Scientist: The target is neuroparsin from Polyphaga: MRATPILPLLFALVVTTFSYMSDARSLCTPCFTEEECDKEPEHFCMWGVARDSCNKKVCAKGPGERCGGPLGVLGQCGAGMMCYSDEICHGCSSKTFECYP

The starting antibody Fv is: VH: EVQLLESGGGVVQPGGSLRLSCAASGFTFSSTHMNWVRQAPGRGLEWVSAINYNSSIIYYADSVKGRFTISRDNSKNTLYLQMNSLRAEDTAVYYCAKFLTFRVGGENHITIDYWGQGTLVTVSS VL: DIVMTQSPLSLPVTPGEPASISCRSSQSLLLSDDINLLDWYLQKPGQSPQLLIYLASNRASGVPDRFSGSGSGTDFTLKISRVEAEDVGVYYCMQIRYAPFTFGQGTRLEIK

A model of the two together, with the target as the first chain:
Amino acid sequence: MRATPILPLLFALVVTTFSYMSDARSLCTPCFTEEECDKEPEHFCMWGVARDSCNKKVCAKGPGERCGGPLGVLGQCGAGMMCYSDEICHGCSSKTFECYP
Amino acid sequence: EVQLLESGGGVVQPGGSLRLSCAASGFTFSSTHMNWVRQAPGRGLEWVSAINYNSSIIYYADSVKGRFTISRDNSKNTLYLQMNSLRAEDTAVYYCAKFLTFRVGGENHITIDYWGQGTLVTVSS
Amino acid sequence: DIVMTQSPLSLPVTPGEPASISCRSSQSLLLSDDINLLDWYLQKPGQSPQLLIYLASNRASGVPDRFSGSGSGTDFTLKISRVEAEDVGVYYCMQIRYAPFTFGQGTRLEIK
């Protein structure tokens, strides 16, 4: 289950421009060990922790925040909430008890 | 160098089955979302199916739902398409295609950035 | 399903002249901000498709600056400021805002 995927910079360079890489945009940086993939986000995650498309831990989305999107790329809602078809987290966080109807 | 090599195409009668494979190299397959896209001879592109990096999210075109199954084996860097109950209208070149995931404005987005050479599937009696 | 409609379907152009291809979606492709989930591809004769433009207006790696994309919501345009012989092929728009993802019918650009 715990794959340690490596997303090499060469992968991004094969079809993307150098200017594409050098813009304000950042690539999804892979992790290749369990230690790297399980590294906690630097910032406190008020709504809990989720994983991005590189299997790295990131902050989960909170009440009223954007989620879902094609292949889930906009993010996952924290525990106690669900991502509805409007691409918004609905329900109450099990961590803070804040809600979005 | 990114490489996507499709295989498993061939000639099959209506109602038959085929399994396509796509061998991937030159990138981290296990963190990469994938597609199948097809093109009937002399026709336009038709998206068939997509699967995210860990198989937790899967989409199908309405024309193939219930008959085709996308899957992946991250330990073998291979994408699959199981095609059952094939029909004449499934005749096409089938492309394996990968997403590039990138960030704009602090959010992740995707685009199809690389396509394989395709494998021909012919469904005829 | 989102229907993507391209116009024209056949586009003969004299080398050195501009070309313009329209793509219209049956639903808005706007996510939020100024981000539209619309990509453009070129399939040259005998080749697999290749990415030209992503997010409506951003050129992919190696794509010359004579190619530009614009538009928002439901109406999108790909422009080639000065067509060259190597631009021959079929151009497709693709929406990735909502599954199932869908392509336009294609626009065949040819030299007259």
């Amino acid at each position: 289950m715990r794959a340690t995927p490596i997303l090499p910079l060469l992968f991004a360079l094969v079809v993307t421009t150098f200017s594409y890489m050098s813009d304000a945009r950042s690539l999804c940086t892979p992790c290749f060990t369990e230690e790297e993939c399980d590294k906690e986000p630097e910032h406190f995650c008020m709504w809990g922790v989720a994983r991005d498309s590189c299997n790295k831990k990131v902050c989960a989305k909170g009440p009223g925040e954007r989620c879902g999107g094609p292949l889930g790329v906009l993010g996952q809602c924290g525990a106690g909430m669900m991502c509805y078809s409007d691409e918004i987290c609905h329900g109450c966080s099990s961590k803070t008890f804040e809600c979005y109807p | 160098e990114v490489q996507l090599l499709e295989s498993g195409g061939g000639v099959v009668q209506p109602g038959g089955s085929l399994r396509l494979s796509c061998a991937a190299s030159g990138f981290t397959f296990s963190s990469t979302h994938m597609n199948w896209v097809r093109q009937a001879p002399g026709r336009g592109l038709e998206w068939v199916s997509a699967i995210n990096y860990n198989s937790s999210i899967i989409y199908y075109a309405d024309s193939v739902k219930g008959r085709f199954t996308i899957s992946r084996d991250n330990s073998k860097n291979t994408l699959y398409l199981q095609m059952n109950s094939l029909r004449a209208e499934d005749t096409a070149v089938y492309y394996c295609a990968k997403f590039l995931t990138f960030r704009v404005g602090g959010e992740n987005h995707i685009t199809i950035d690389y396509w394989g050479q395709g494998t021909l599937v012919t469904v005829s009696s | 399903d989102i229907v993507m409609t391209q116009s024209p379907l056949s586009l003969p152009v004299t080398p050195g002249e501009p070309a313009s291809i329209s793509c219209r979606s049956s639903q808005s492709l706007l996510l939020s901000d100024d981000i539209n989930l619309l990509d453009w591809y070129l399939q040259k004769p005998g080749q697999s498709p290749q990415l030209l433009i992503y997010l409506a207006s951003n050129r992919a790696s190696g794509v010359p600056d004579r190619f530009s994309g614009s538009g928002s919501g439901t109406d999108f345009t790909l422009k080639i400021s000065r067509v060259e012989a190597e631009d021959v092929g079929v151009y497709y728009c693709m929406q990735i805002r909502y599954a199932p993802f869908t392509f336009g019918q294609g626009t065949r650009l040819e030299i007259k």

Colleague: Every structure and binding outcome here is a prediction, with no affinity measurements behind it.

Scientist: Numbering each chain sequentially, do VH p.Tyr59Ile, VL p.Leu31Arg and VL p.Arg59Leu together make the Fv bind better?

Colleague: No, predicted binding is worse, so the starting design remains our template. VH Tyr59 in CDR-H2 rests against target Leu71 and hydrogen-bonds to its backbone. VL Leu31 in CDR-L1 meets target Arg66 and Leu74, while VL Arg59 has no steady contact. The variant has no reliable placement, so I can only infer that losing the hydroxyl or putting arginine beside arginine hurts.

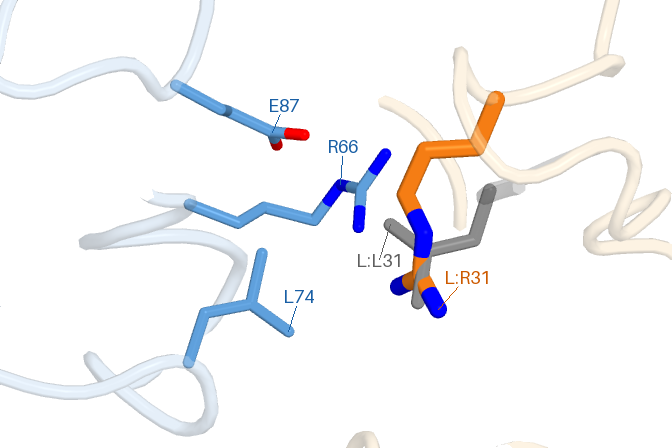
VL p.Leu31Arg near target Arg66, Leu74 and Glu87, with the old side chain gray, the new one orange and target residues blue. These views use one predicted model apiece and draw its polar contacts as dashes; some don't hold up in repeat predictions, and the text doesn't count them.

Scientist: What consequence does VH p.Ile57Pro have?

Colleague: Predicted binding becomes far weaker. Ile57 in CDR-H2 gives target Leu71 a hydrophobic partner. With proline, no trustworthy pose emerges, perhaps because its ring constrains the loop and offers less reach.

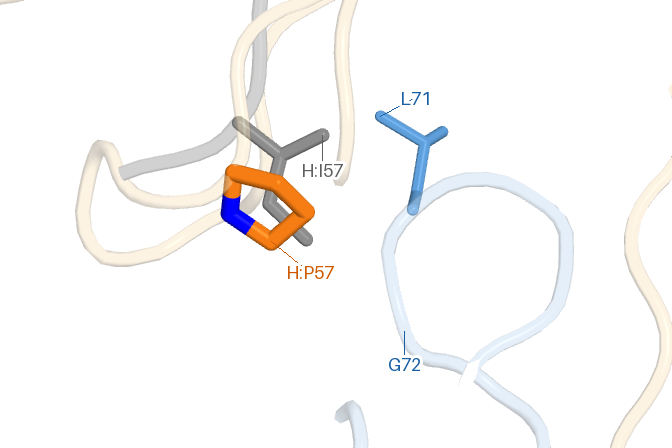
VH p.Ile57Pro with target Leu71 and Gly72.

Scientist: Does VH p.Phe27Trp improve binding?

Colleague: No, it is predicted to be roughly neutral, and isn't kept. Neither ring at this CDR-H1 position steadily touches the target. The pose shifts, bringing VH Thr28 against target Pro30 and VH Leu100 against target Leu27, without evident benefit.

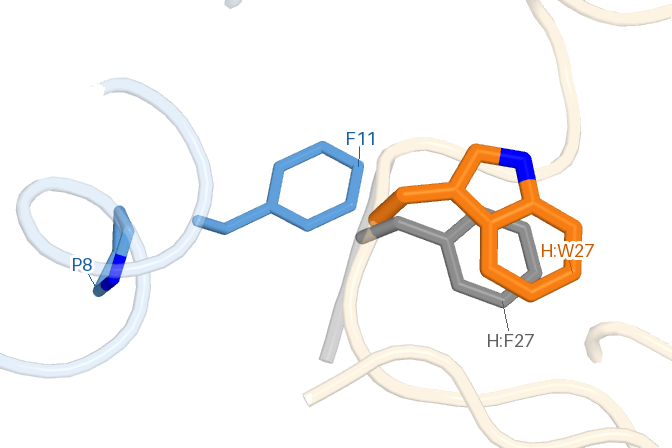
VH p.Phe27Trp with target Pro8 and Phe11.

Scientist: Do VL p.Leu37Thr, p.Asn58Arg and p.Arg97Gly strengthen binding?

Colleague: No, the modelled binding is far worse, with no dependable pose. In the template, VL Leu37 covers target Pro70, VL Asn58 hydrogen-bonds to target Arg25, and VL Arg97 in CDR-L3 forms a salt bridge with target Glu87, despite lying near target Arg66. Shrinking the leucine, facing Arg25 with a like charge or removing the bridge could each contribute.

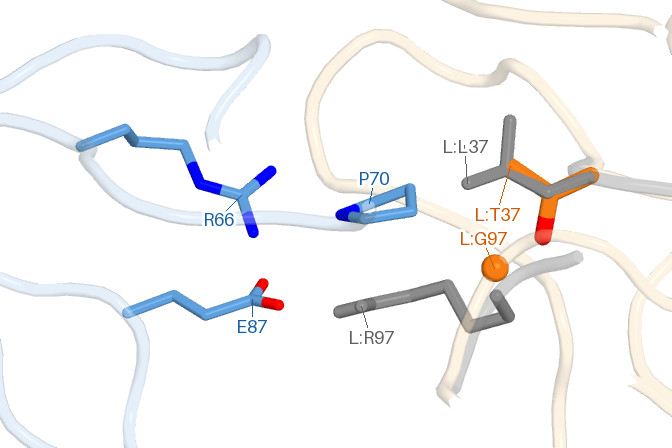
VL p.Arg97Gly and p.Leu37Thr, laid onto the template's pose, with target Arg66, Pro70 and Glu87.

Scientist: What does VH p.Arg103Asp do to binding?

Colleague: Predicted binding becomes stronger, and this variant is the new template. The CDR-H3 residue keeps its backbone-to-backbone hydrogen bond with target Ser26 but stops packing against it. The pose shifts, and VH Leu100 reaches target Leu27. An acid may suit the neighborhood of target Arg25 better, though no salt bridge appears.

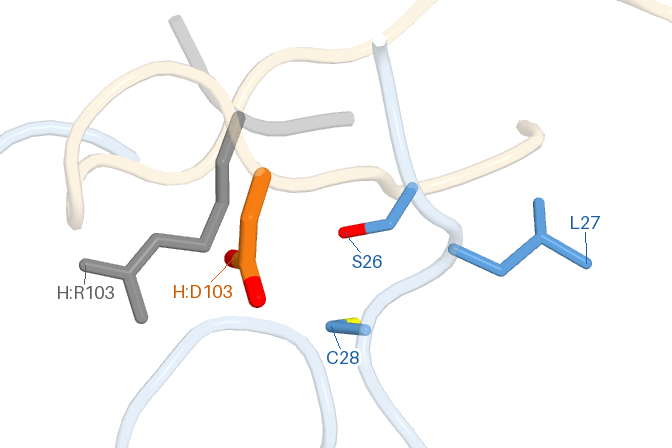
VH p.Arg103Asp with target Ser26, Leu27 and Cys28.

Scientist: Do VL p.Leu31Pro and p.Tyr54Phe improve binding?

Colleague: No, they make predicted binding far worse and leave the pose uncertain. VL Leu31 touches target Leu74 and hydrogen-bonds through its backbone to target Arg66, while framework Tyr54 lies against target Arg25. Proline could distort that backbone, but the missing tyrosine hydroxyl might matter too.

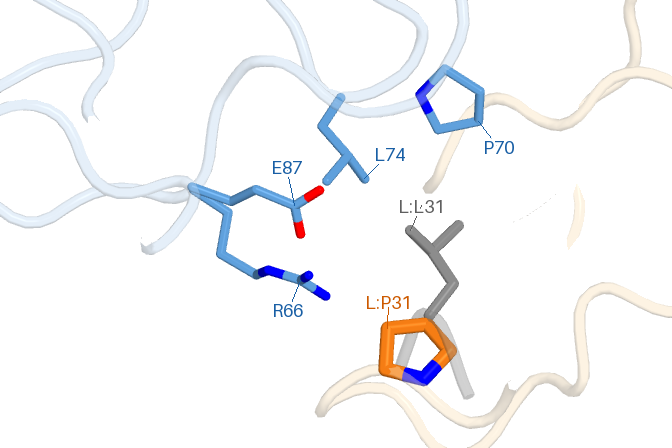
VL p.Leu31Pro, laid onto the template's pose, with target Arg66, Pro70, Leu74 and Glu87.

Scientist: Quick question: does VH p.Tyr53Phe make it bind better?

Colleague: No, computed binding stays about the same, so the template stands. This CDR-H2 ring gives up its hydrogen bond to target Asn55 but still touches it, and adds target Ser53. As the pose shifts, VH Val104 leaves target Arg25. The hydroxyl seems dispensable.

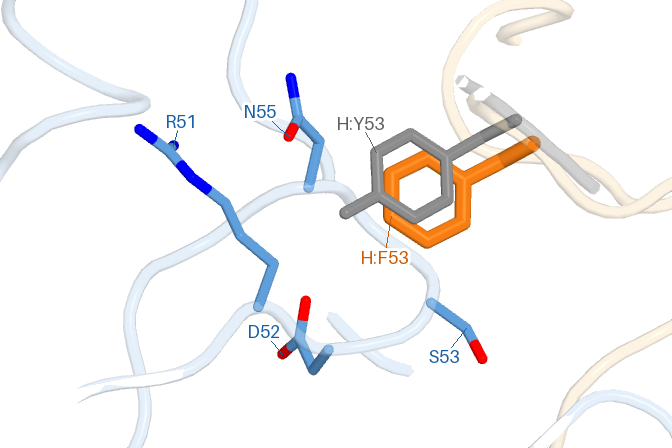
VH p.Tyr53Phe with target Arg51, Asp52, Ser53 and Asn55.

Scientist: What follows from VH p.Tyr53Leu with p.Asn108Glu?

Colleague: Binding is expected to weaken. Leucine touches target Ser53 and Asn55, as phenylalanine does. In CDR-H3, Asn108 only grazes the target, whereas glutamate hydrogen-bonds to target Ser53 but sits near target Asp52. The pose moves, and VH His33, Thr101 and Val104 each lose a contact. Charge repulsion plausibly outweighs the new bonds, although losing the ring may also cost something.

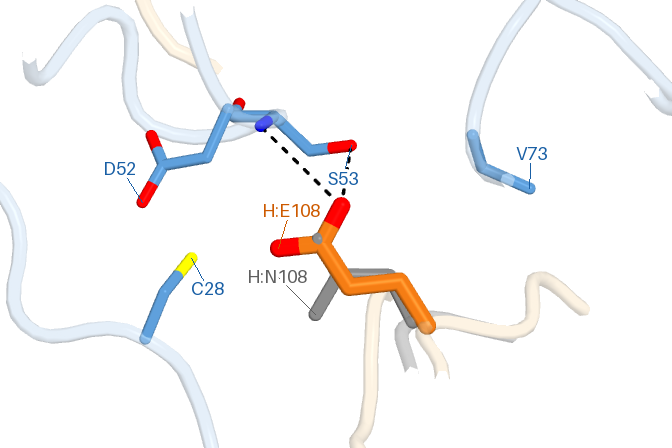
VH p.Asn108Glu, with the old binder laid onto the new pose, near target Cys28, Asp52, Ser53 and Val73.

Scientist: Do VH p.His33Lys, VH p.Phe102Tyr and VL p.Arg97Tyr improve binding?

Colleague: No, the prediction is far worse, without a credible pose. In the template, VH His33 in CDR-H1 meets target Ser53 and Leu71, and VH Phe102 meets target Arg25. Lysine would put a charge beside that leucine, and tyrosine at VL 97 cannot form the salt bridge to target Glu87. The effects can't be separated.

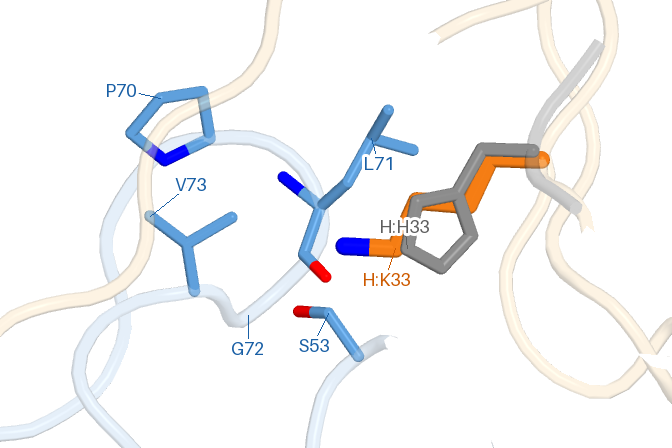
VH p.His33Lys, laid onto the template's pose, with target Ser53, Pro70, Leu71 and Val73.

Scientist: Does combining VH p.Asp103Arg, VL p.Leu31His and VL p.Ser32Tyr help?

Colleague: No, it is predicted to bind far worse, and its placement is unresolved. The VH edit undoes the earlier gain beside target Ser26. Histidine offers target Leu74 a more polar partner, and tyrosine adds bulk where serine just brushes target Arg66. Any of these could contribute.

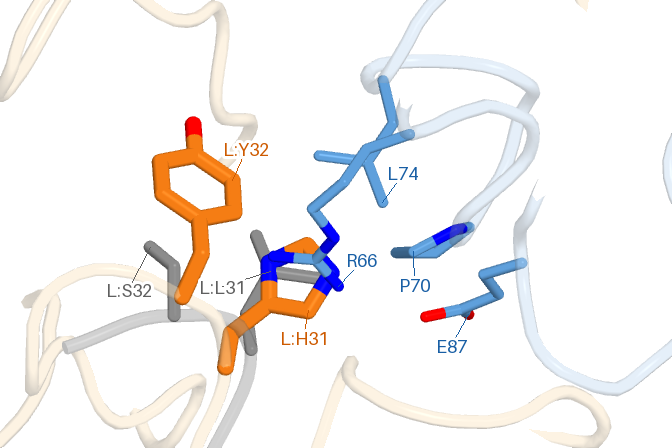
VL p.Leu31His and p.Ser32Tyr, laid onto the template's pose, with target Arg66, Pro70, Leu74 and Glu87.

Scientist: What consequence does VH p.Thr101Trp have?

Colleague: Modelled binding becomes weaker. Thr101 in CDR-H3 sits against target Cys28, and their backbones share a hydrogen bond. Tryptophan instead touches target Leu27, Ser53 and Val73 in a shifted pose, without that bond. Its bulk probably disrupts the close backbone pairing.

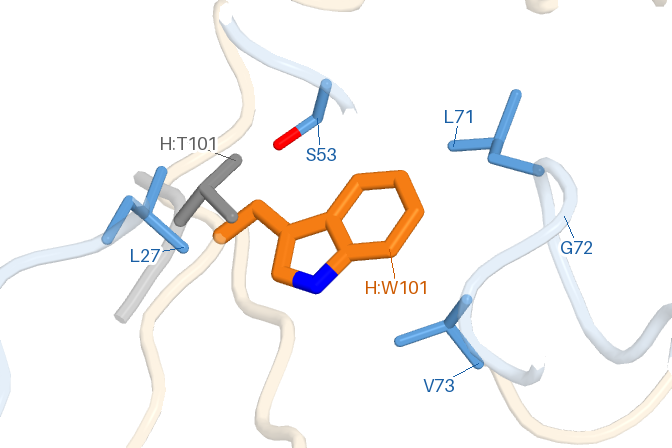
VH p.Thr101Trp, with the old binder laid onto the new pose, near target Leu27, Ser53, Leu71 and Val73.

Scientist: Does VH p.Phe99Tyr improve binding?

Colleague: No, it's roughly neutral in the prediction, and the template is unchanged. The pose shifts, but either CDR-H3 ring lies against target Leu71, and the hydroxyl finds no target partner.

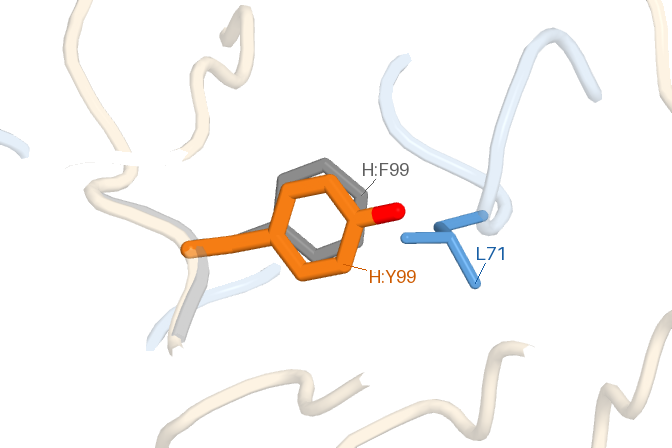
VH p.Phe99Tyr, with the old binder laid onto the new pose, beside target Leu71.

Scientist: Do VH p.Tyr59Lys and VL p.Leu31Met make it bind better?

Colleague: No, predicted binding falls sharply, and no convincing pose remains. Lysine removes the ring and hydroxyl that engage target Leu71. Methionine is a milder change beside target Leu74, so I suspect the lysine, but neither edit appears alone.

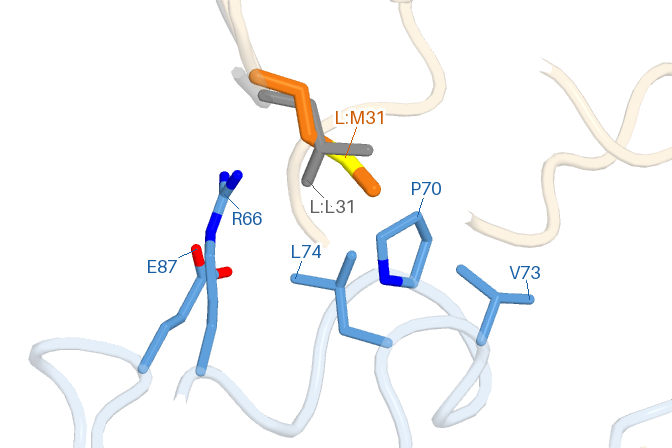
VL p.Leu31Met with target Arg66, Pro70, Val73, Leu74 and Glu87.

Scientist: What happens with VH p.Thr28Ala and p.Tyr53Phe together?

Colleague: Predicted binding becomes stronger, making this the template. In CDR-H1, Thr28 touches target Pro30, whereas alanine meets target Phe32. VH Phe53 lies against target Arg51 and Asn55, without tyrosine's hydrogen bond. VH Ser31 trades contact with target Cys54 for a hydrogen bond to the backbone of target Cys31. Since p.Tyr53Phe alone is neutral, the gain likely comes from alanine or the pairing, perhaps by letting CDR-H1 settle differently.

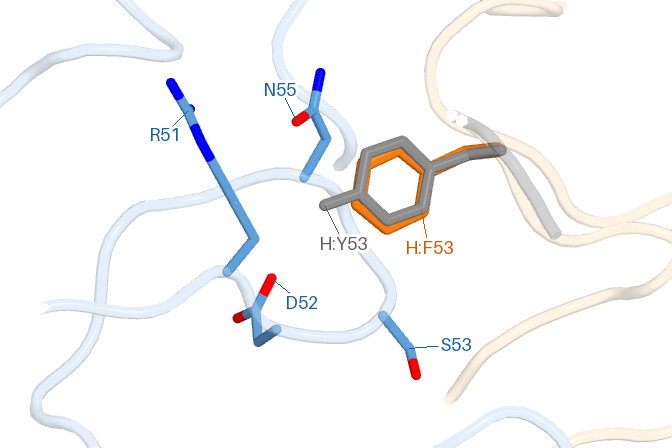
VH p.Tyr53Phe with target Arg51, Asp52, Ser53 and Asn55.

Scientist: Do VH p.Phe99Tyr, p.Asn108Tyr and p.Thr111Ala improve binding?

Colleague: Yes, according to the prediction, and all three CDR-H3 edits enter the template. Tyr99 keeps the contact with target Leu71, and position 111 has no steady contact either way. Asn108 touches target Ser53 and Val73 and hydrogen-bonds to the serine's backbone. Tyr108 instead lies against target Cys28 and Asp52, hydrogen-bonding to the aspartate. A neutral donor should suit that acid better than glutamate does, though this edit isn't isolated.

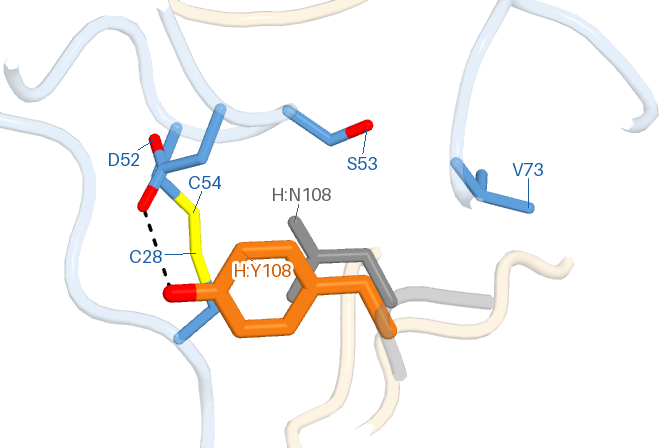
VH p.Asn108Tyr with target Cys28, Asp52, Ser53, Cys54 and Val73.

Scientist: Does VL p.Ile96Val strengthen binding?

Colleague: No, computed binding is worse, so isoleucine stays. Both side chains at this CDR-L3 position merely skim target Pro70, so local contacts don't explain it. Elsewhere, VH Tyr108 gains target Ser53, but VH Ser31 loses target Pro30 and Asn55, and VH Thr101 loses target Cys54.

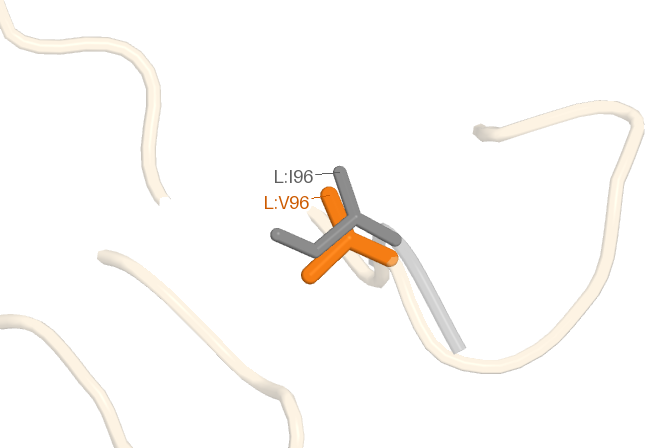
VL p.Ile96Val, with no target residue close enough to be drawn.

Scientist: Which design is best overall?

Colleague: The one with VH p.Thr28Ala, p.Tyr53Phe, p.Phe99Tyr, p.Arg103Asp, p.Asn108Tyr and p.Thr111Ala, and an unchanged VL. It is predicted to bind far better than the start, with moderate confidence in the interface.

Its sequence is: VH: EVQLLESGGGVVQPGGSLRLSCAASGFAFSSTHMNWVRQAPGRGLEWVSAINFNSSIIYYADSVKGRFTISRDNSKNTLYLQMNSLRAEDTAVYYCAKYLTFDVGGEYHIAIDYWGQGTLVTVSS VL: DIVMTQSPLSLPVTPGEPASISCRSSQSLLLSDDINLLDWYLQKPGQSPQLLIYLASNRASGVPDRFSGSGSGTDFTLKISRVEAEDVGVYYCMQIRYAPFTFGQGTRLEIK

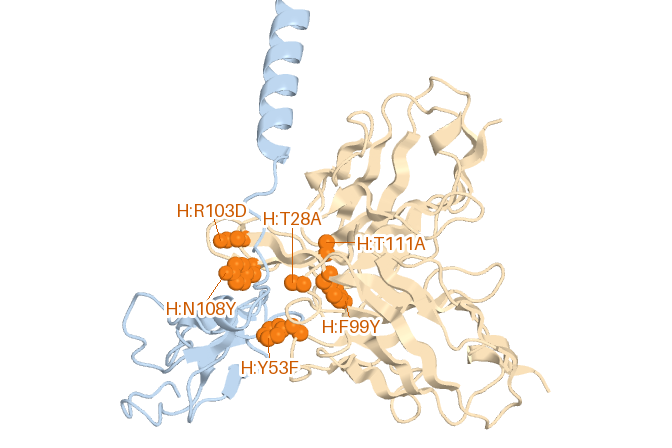
The final complex, with the target pale blue, the binder pale orange and side chains that differ from the start as orange spheres.

Scientist: So what does this target want from a binder?

Colleague: The predictions favor surrounding target Leu71 with rings and aliphatic side chains: VH His33, Ile57, Tyr59, Ile110 and either aromatic residue tried at 99. They favor CDR-H3 backbone bonds to target Ser26 and Cys28, with aspartate at VH 103 and compact threonine at VH 101. Within combinations, they favor alanine at VH 28, phenylalanine at VH 53 and tyrosine at VH 108, facing target Asp52.

On VL, they support keeping Leu31 by target Leu74, Leu37 and Phe101 over target Pro70, Arg97 paired with target Glu87, and Ile96. They disfavor proline at VH 57, tryptophan at VH 101 and shortening VL 96. Less certainly, because those edits come in groups, they argue against lysine beside target Leu71 and like charges near target Asp52 or Arg25.